A phenylalanine on a helix of Gp002, from Waedenswilvirus, offers its aromatic ring to the nanobody studied here. All the structures and binding outcomes that follow come from computation, and none has been measured.

The target, possibly one domain of the protein: MLAFELTQVEIRTEFDFITLQLDLQIIQRKLTALNKQVDYCLIEHDKTGAAKVMRVIEEWQFTYEEQIVILNNLYGNI

The starting nanobody, numbered sequentially rather than by an antibody scheme: QVQLVESGGGLVQAGGSLRLSCTASGYPVDELYMAWYRQAPGKERELVAAIINDVTILYADSVKGRFTISRDNTKNTVSLQMDSLKPEDTAVYYCNARIAPDPRRRREDFWGQGTQVTVSS

Modelled complex:
Amino acid sequence: MLAFELTQVEIRTEFDFITLQLDLQIIQRKLTALNKQVDYCLIEHDKTGAAKVMRVIEEWQFTYEEQIVILNNLYGNI
Amino acid sequence: QVQLVESGGGLVQAGGSLRLSCTASGYPVDELYMAWYRQAPGKERELVAAIINDVTILYADSVKGRFTISRDNTKNTVSLQMDSLKPEDTAVYYCNARIAPDPRRRREDFWGQGTQVTVSS
Repeated sequence: MLAFELTQVEIRTEFDFITLQLDLQIIQRKLTALNKQVDYCLIEHDKTGAAKVMRVIEEWQFTYEEQIVILNNLYGNI
Repeated sequence: QVQLVESGGGLVQAGGSLRLSCTASGYPVDELYMAWYRQAPGKERELVAAIINDVTILYADSVKGRFTISRDNTKNTVSLQMDSLKPEDTAVYYCNARIAPDPRRRREDFWGQGTQVTVSS
């Protein structure tokens, strides 16, 4: 393994890793806020509102899972 | 849709300085992860510097101490100040932007068309 190639892999990996960690934090904050909205809808007996928010949660959860796959691929390529 | 335009490349003698600029349109630069890459002929494109937010800045070891990345939110630009240039810095320099993912927007990188930097002996 050449020193130049290792250095480039390390720099690209650090950029990818940091941005993935920040993206996961952003998605987690969105999911937390959406779950609070569901709780509020259920307290108010608004089942239609709760169902709408649950569908948005599913979209963000899928986005979260996609980032996890990217993270796993990053670790697998070194 | 993010569009990136680089400028500031050129021919300079070894030991000289250049300042590259990357102007983003279609999205605020302070909500983007911004980076500079370079590619010399016959070589792979390599990360040179990145500004992820105001507290996280990365440099490749080969440019640390010589290059400085900065962001100007008023002009929606990211700049790369390149000092103490060497012939080995000769490359096409590309601006890169990443957007955080959103279910309604594709997660992808955006690239400028590049600006040539040539450092002569």

That phenylalanine is target F15, surrounded at the start by binder Y33, A35, L47, A50, I52, L58 and R98. The binder's CDR2 also covers target I18, while CDR3 meets the target's acidic D16 and D23 and reaches its W60. Each mutant is built on the running best and compared with it.

Which way does predicted affinity move with R98→E in CDR3? It stays about level, and R98 is kept. The arginine forms a salt bridge with target D16 and a hydrogen bond to T19. Glutamate gives up both but still rests against target F15, which suggests that those polar links are dispensable here.

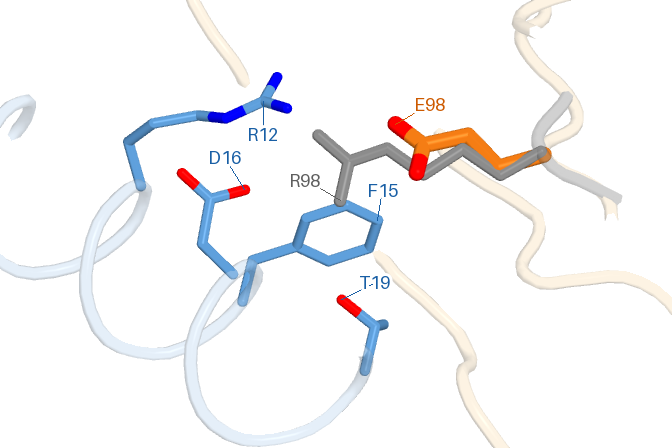
Binder R98→E with target R12, F15, D16 and T19, showing the old side chain in gray, the new in orange and target residues in blue. These views use one predicted model apiece and draw its polar contacts as dashes; some don't hold up in repeat predictions, and the text doesn't count them.

What's the computed verdict on Y33→S in CDR1? Favorable: binding is stronger, and this becomes the running best. Tyrosine lies against target F15, T19, L22 and D23, hydrogen-bonding to the last, whereas serine only grazes the surface. Binder A100 gains contact with target D23 and I26, so removing the ring may let CDR3 settle closer.

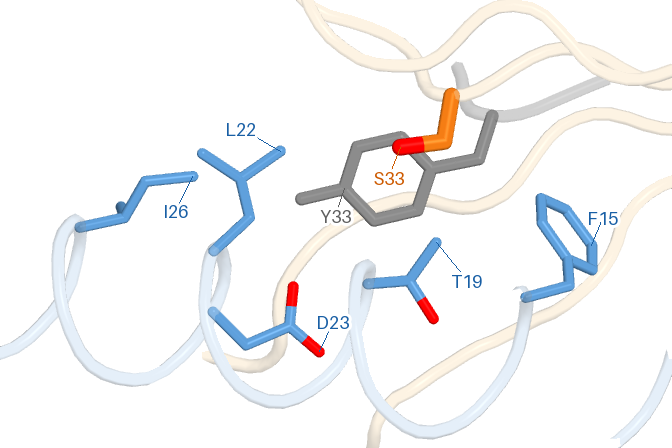
Binder Y33→S with target F15, T19, L22, D23 and I26.

Does P101→E in CDR3 make the modelled binder stickier? No, far less sticky, so proline stays. Proline fits against target D23, T63 and Q67, while the mutant cannot be placed reliably. A carboxylate beside target D23 may be repelled, and the loop may lose rigidity, but both are conjecture.

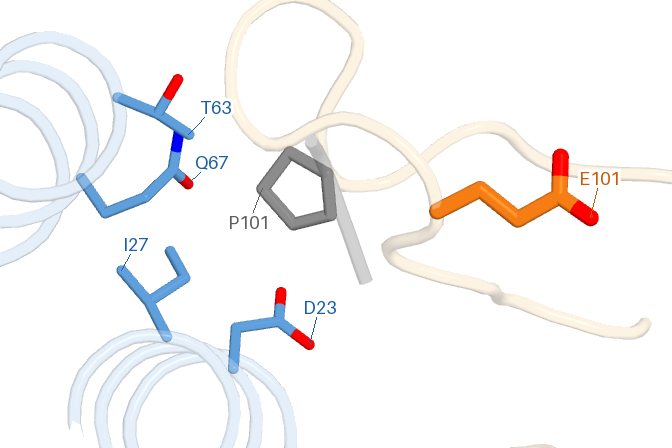
Binder P101→E laid onto the earlier design's pose, with target D23, I27, T63 and Q67.

Is the CDR2 mutant N53→I expected to bind worse? Yes, worse, and it is dropped. Asparagine has no lasting contact, whereas isoleucine reaches target L22. However, the pose shifts, and binder framework residues E46 and L47 lose contacts with target Q8 and I11. That rearrangement may cost more than the hydrophobic contact earns.

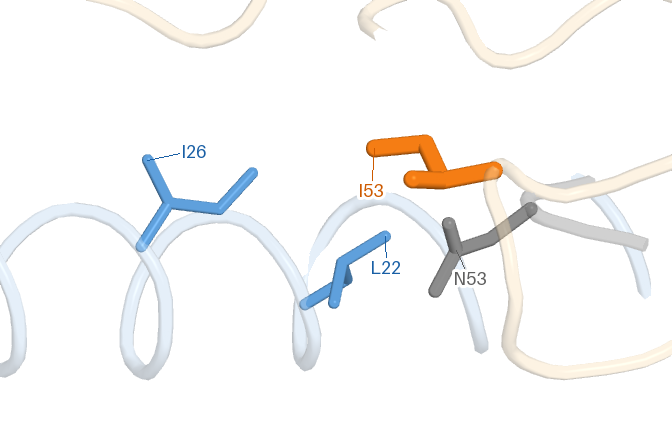
Binder N53→I with target L22 and I26.

Is the CDR3 mutant R104→E a stronger binder in the prediction? Yes, stronger, and it is carried forward. Neither side chain touches the target consistently, so the contacts do not explain the gain.

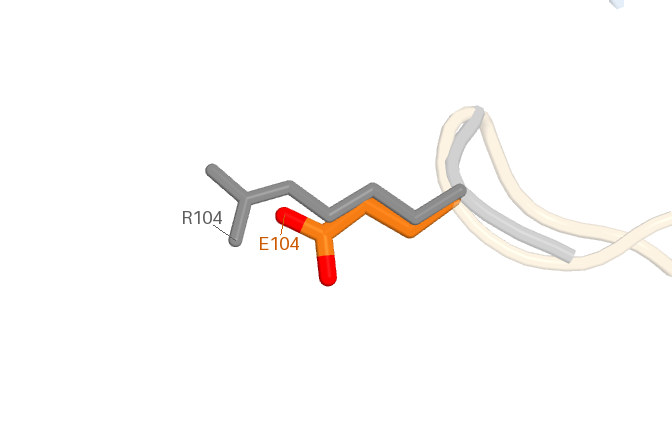
Binder R104→E, with no target residue close enough to be drawn.

How does D102→T in CDR3 affect the computed favorability of binding? It goes up, and threonine joins the running best. Both residues lean on target W60, and binder R107 now gains contact with target L20. A neutral side chain with a methyl group plausibly suits the tryptophan better than a carboxylate, which is costly to shield from water.

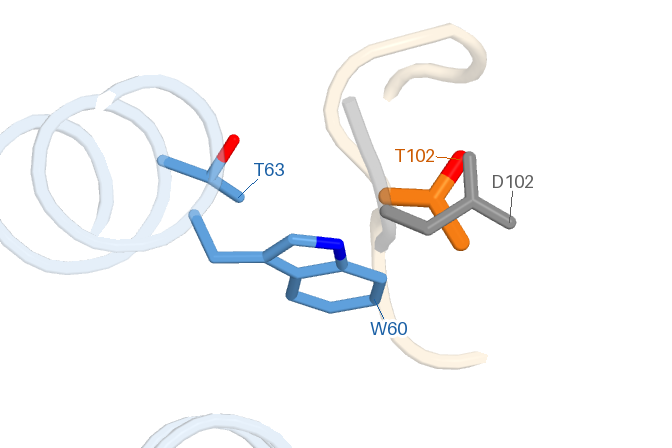
Binder D102→T with target W60 and T63.

In which direction does P101→R take the predicted affinity? Downward, so proline remains. Arginine keeps contact with target D23 and T63, forms a salt bridge with E66 and hydrogen-bonds to Q67. Yet binder R45 and L47 lose backbone hydrogen bonds to target R12 and Q8. Attractive local chemistry seems to come at the expense of the wider fit.

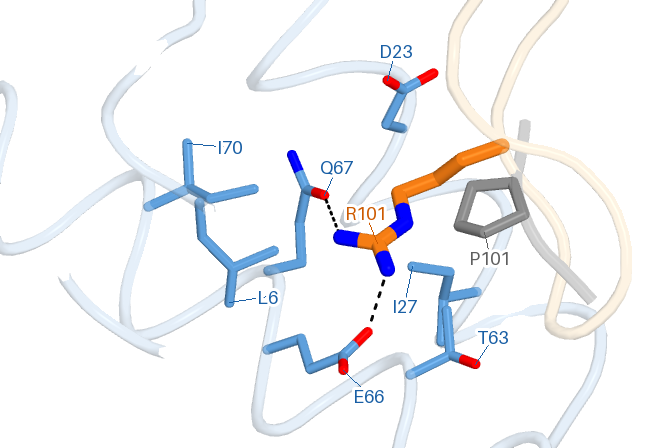
Binder P101→R with target D23, T63, E66 and Q67.

What's the modelled verdict on N96→Y together with T102→Q, both in CDR3? Very unfavorable: binding is much weaker, and neither is kept. Tyrosine presses on target F15, which asparagine only brushes, and glutamine stays against target W60. Binder R98 loses its contact with F15, perhaps crowded out by the new ring, although the blame cannot be assigned to either substitution alone.

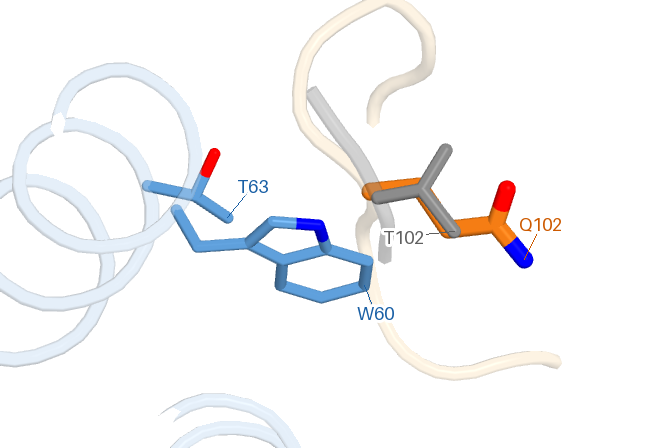
Binder T102→Q with target W60 and T63.

Is R98→T predicted to make the binder stickier? No, less sticky, and arginine stays. Threonine has no stable hold on target F15, D16 or T19, and the binder's framework loses contacts with target R12. The tolerated glutamate still reached F15, so side-chain length may matter more than charge, though the two mutants have different backgrounds.

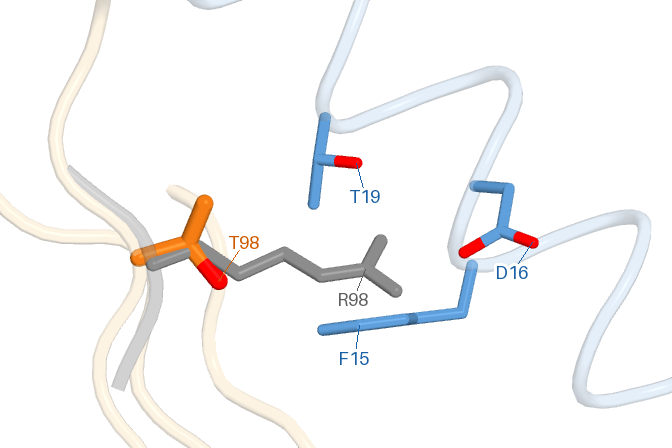
Binder R98→T with target F15, D16 and T19.

Is the CDR3 mutant R107→N going to bind worse in the model? No, about equally, and the running best is unchanged. Arginine touches target L20, hydrogen-bonds to T19 and pairs with the charge of D23. Asparagine instead hydrogen-bonds to target D23 and Q67, while binder R106 gains a salt bridge with target E66. The exchanges appear to cancel.

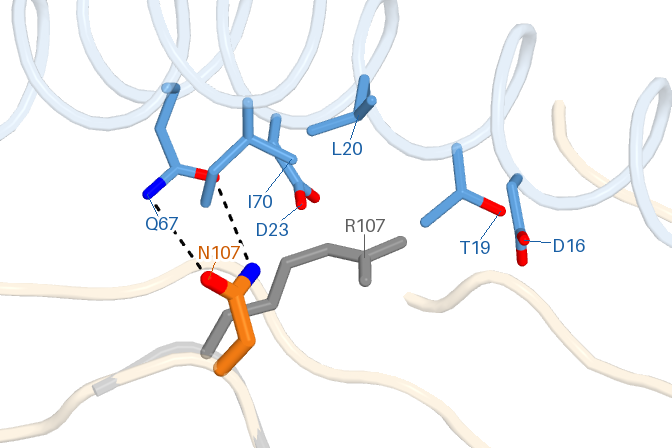
Binder R107→N with target T19, L20, D23 and Q67.

Does A35→P in CDR1 give a stronger predicted binder? No, it binds about as well, so alanine is retained. Both small nonpolar residues sit against target F15, and a new contact between binder E31 and target I26 brings no evident benefit.

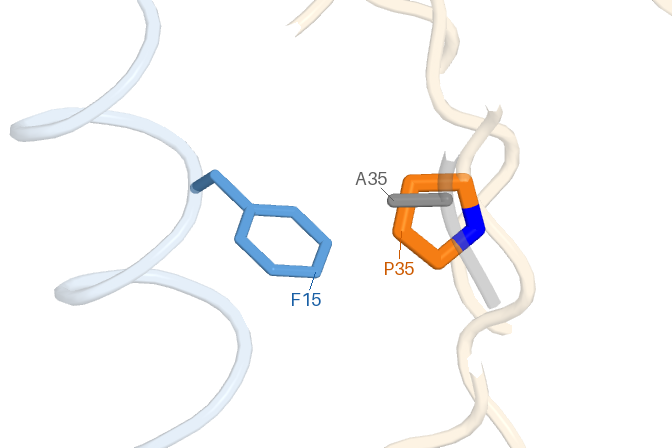
Binder A35→P with target F15.

What happens to the computed favorability of binding when S33→Y in CDR1 is paired with I52→P in CDR2? It rises, and both are carried forward. The restored tyrosine covers target F15, T19, L22 and D23, hydrogen-bonding to both the side chain and backbone of D23. Proline keeps isoleucine's contacts with target F15 and I18 but leaves T19. Binder L58 gains target I18, while binder A100 draws back from target D23 and I26. Since removing tyrosine helped earlier, its value may depend on its neighbors, but neither substitution is isolated here.

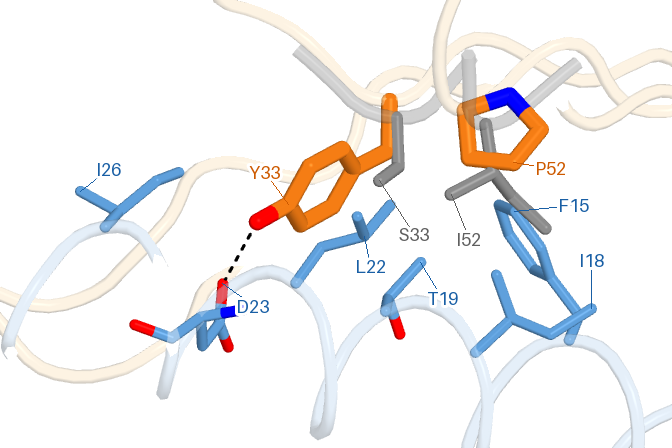
Binder S33→Y and I52→P with target F15, I18, T19, L22 and D23.

Where does predicted affinity go with P101→R on this new background? Down again, and proline is kept. Arginine once more finds target E66 and Q67, but the pose shifts: binder P52 leaves target I18, and binder R45 loses its backbone hydrogen bond to target R12. Proline's compact, rigid ring may help hold the whole arrangement in place.

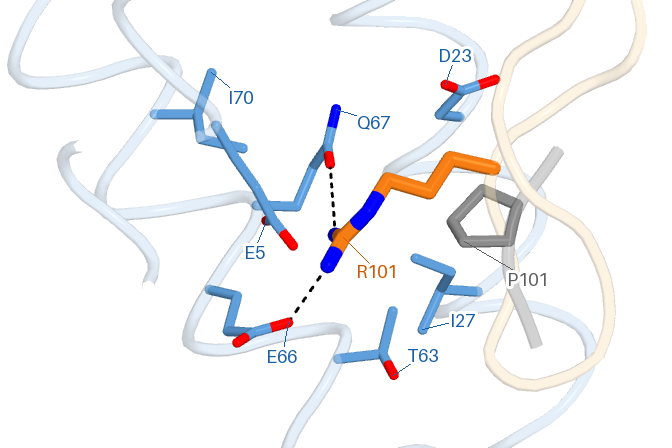
Binder P101→R among target residues including D23, T63, E66 and Q67.

What's the computed verdict on A100→P in CDR3? Indifferent: binding hardly changes, and the substitution is left behind. Alanine skims target D23 and I26, whereas proline sits firmly on I26. The loss of the backbone hydrogen bond between binder R45 and target R12 may offset that gain.

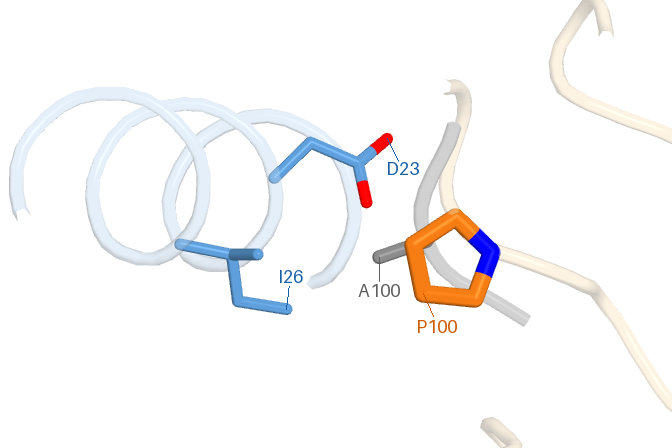
Binder A100→P with target D23 and I26.

Do N96→M and A100→K together make the modelled binder stickier? Yes, stickier, and both enter the running best. Methionine turns a glancing contact with target F15 into real packing, and binder R98 keeps its own place on that ring. Lysine, like alanine, scarcely meets target D23 and I26. The gain comes despite binder P101 leaving target T63 and binder R107 losing its salt bridge with D23. Flexible nonpolar packing or added positive charge near an acidic surface could be responsible, but the pair cannot tell us which.

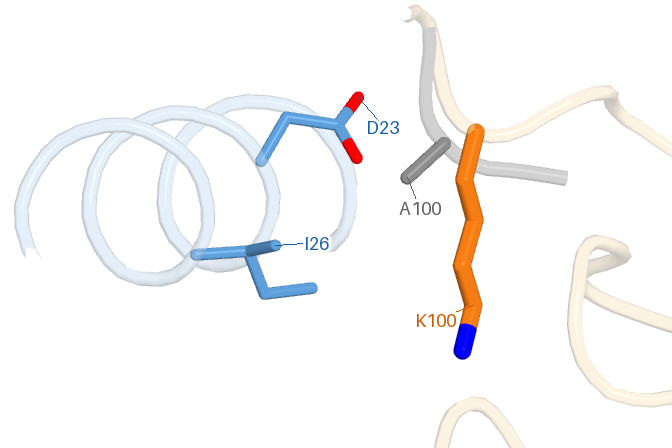
Binder A100→K with target D23 and I26.

Is the R107→F mutant expected to bind worse? Yes, worse, so arginine remains. Arginine by now touches only target L20, while phenylalanine also reaches L6, V9 and I70. Binder P101 moves off target Q67 and onto I26, hinting that the ring displaces the loop, though the contacts do not clearly explain the loss.

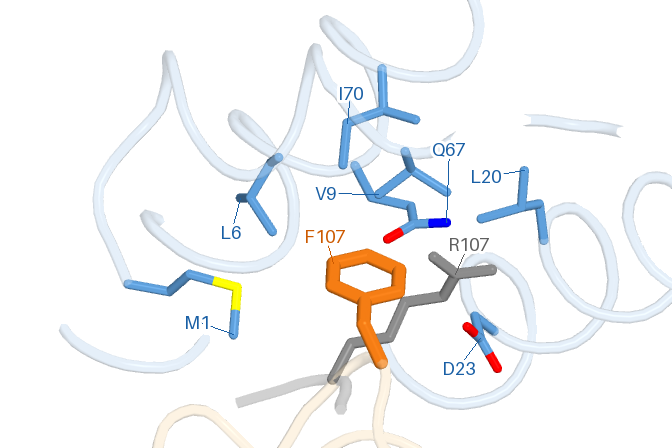
Binder R107→F with target L6, V9, L20 and I70.

The best design overall carries I52→P, N96→M, A100→K, D102→T and R104→E, with tyrosine back at position 33. It is predicted to bind far better than the start, and its interface is modelled with confidence.

Its sequence: QVQLVESGGGLVQAGGSLRLSCTASGYPVDELYMAWYRQAPGKERELVAAIPNDVTILYADSVKGRFTISRDNTKNTVSLQMDSLKPEDTAVYYCMARIKPTPERRREDFWGQGTQVTVSS

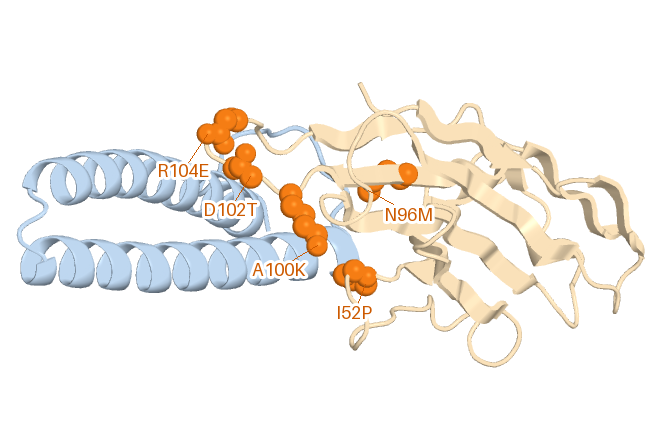
The whole final complex, with the target pale blue, the binder pale orange and side chains that differ from the start as orange spheres.

The predictions favor a largely nonpolar enclosure for target F15, built from binder Y33, A35, L47, A50, P52, L58, M96 and R98, with P52, T56 and L58 covering target I18. Binder position 35 accepts alanine or proline, and position 98 seems to need enough length to reach the ring. The choice between serine and tyrosine at 33 appears to depend on context, while P52, M96 and K100 are supported only as members of pairs.

Along the binder's CDR3, the predictions favor proline at 101 against target D23 and Q67, threonine over aspartate at 102 beside target W60, and a polar residue, arginine or asparagine, at 107. Binder P103 also rests on W60 but is never varied. Glutamate is preferred to arginine at 104 even though it ends up near target E59, so charge matching alone is a poor guide.

The substitutions to avoid, by these predictions, are glutamate or arginine at binder position 101, threonine at 98, isoleucine at 53, phenylalanine at 107, and Y96 combined with Q102. Several of these add local contacts yet lower predicted affinity, so judge each new contact by what happens to the rest of the interface.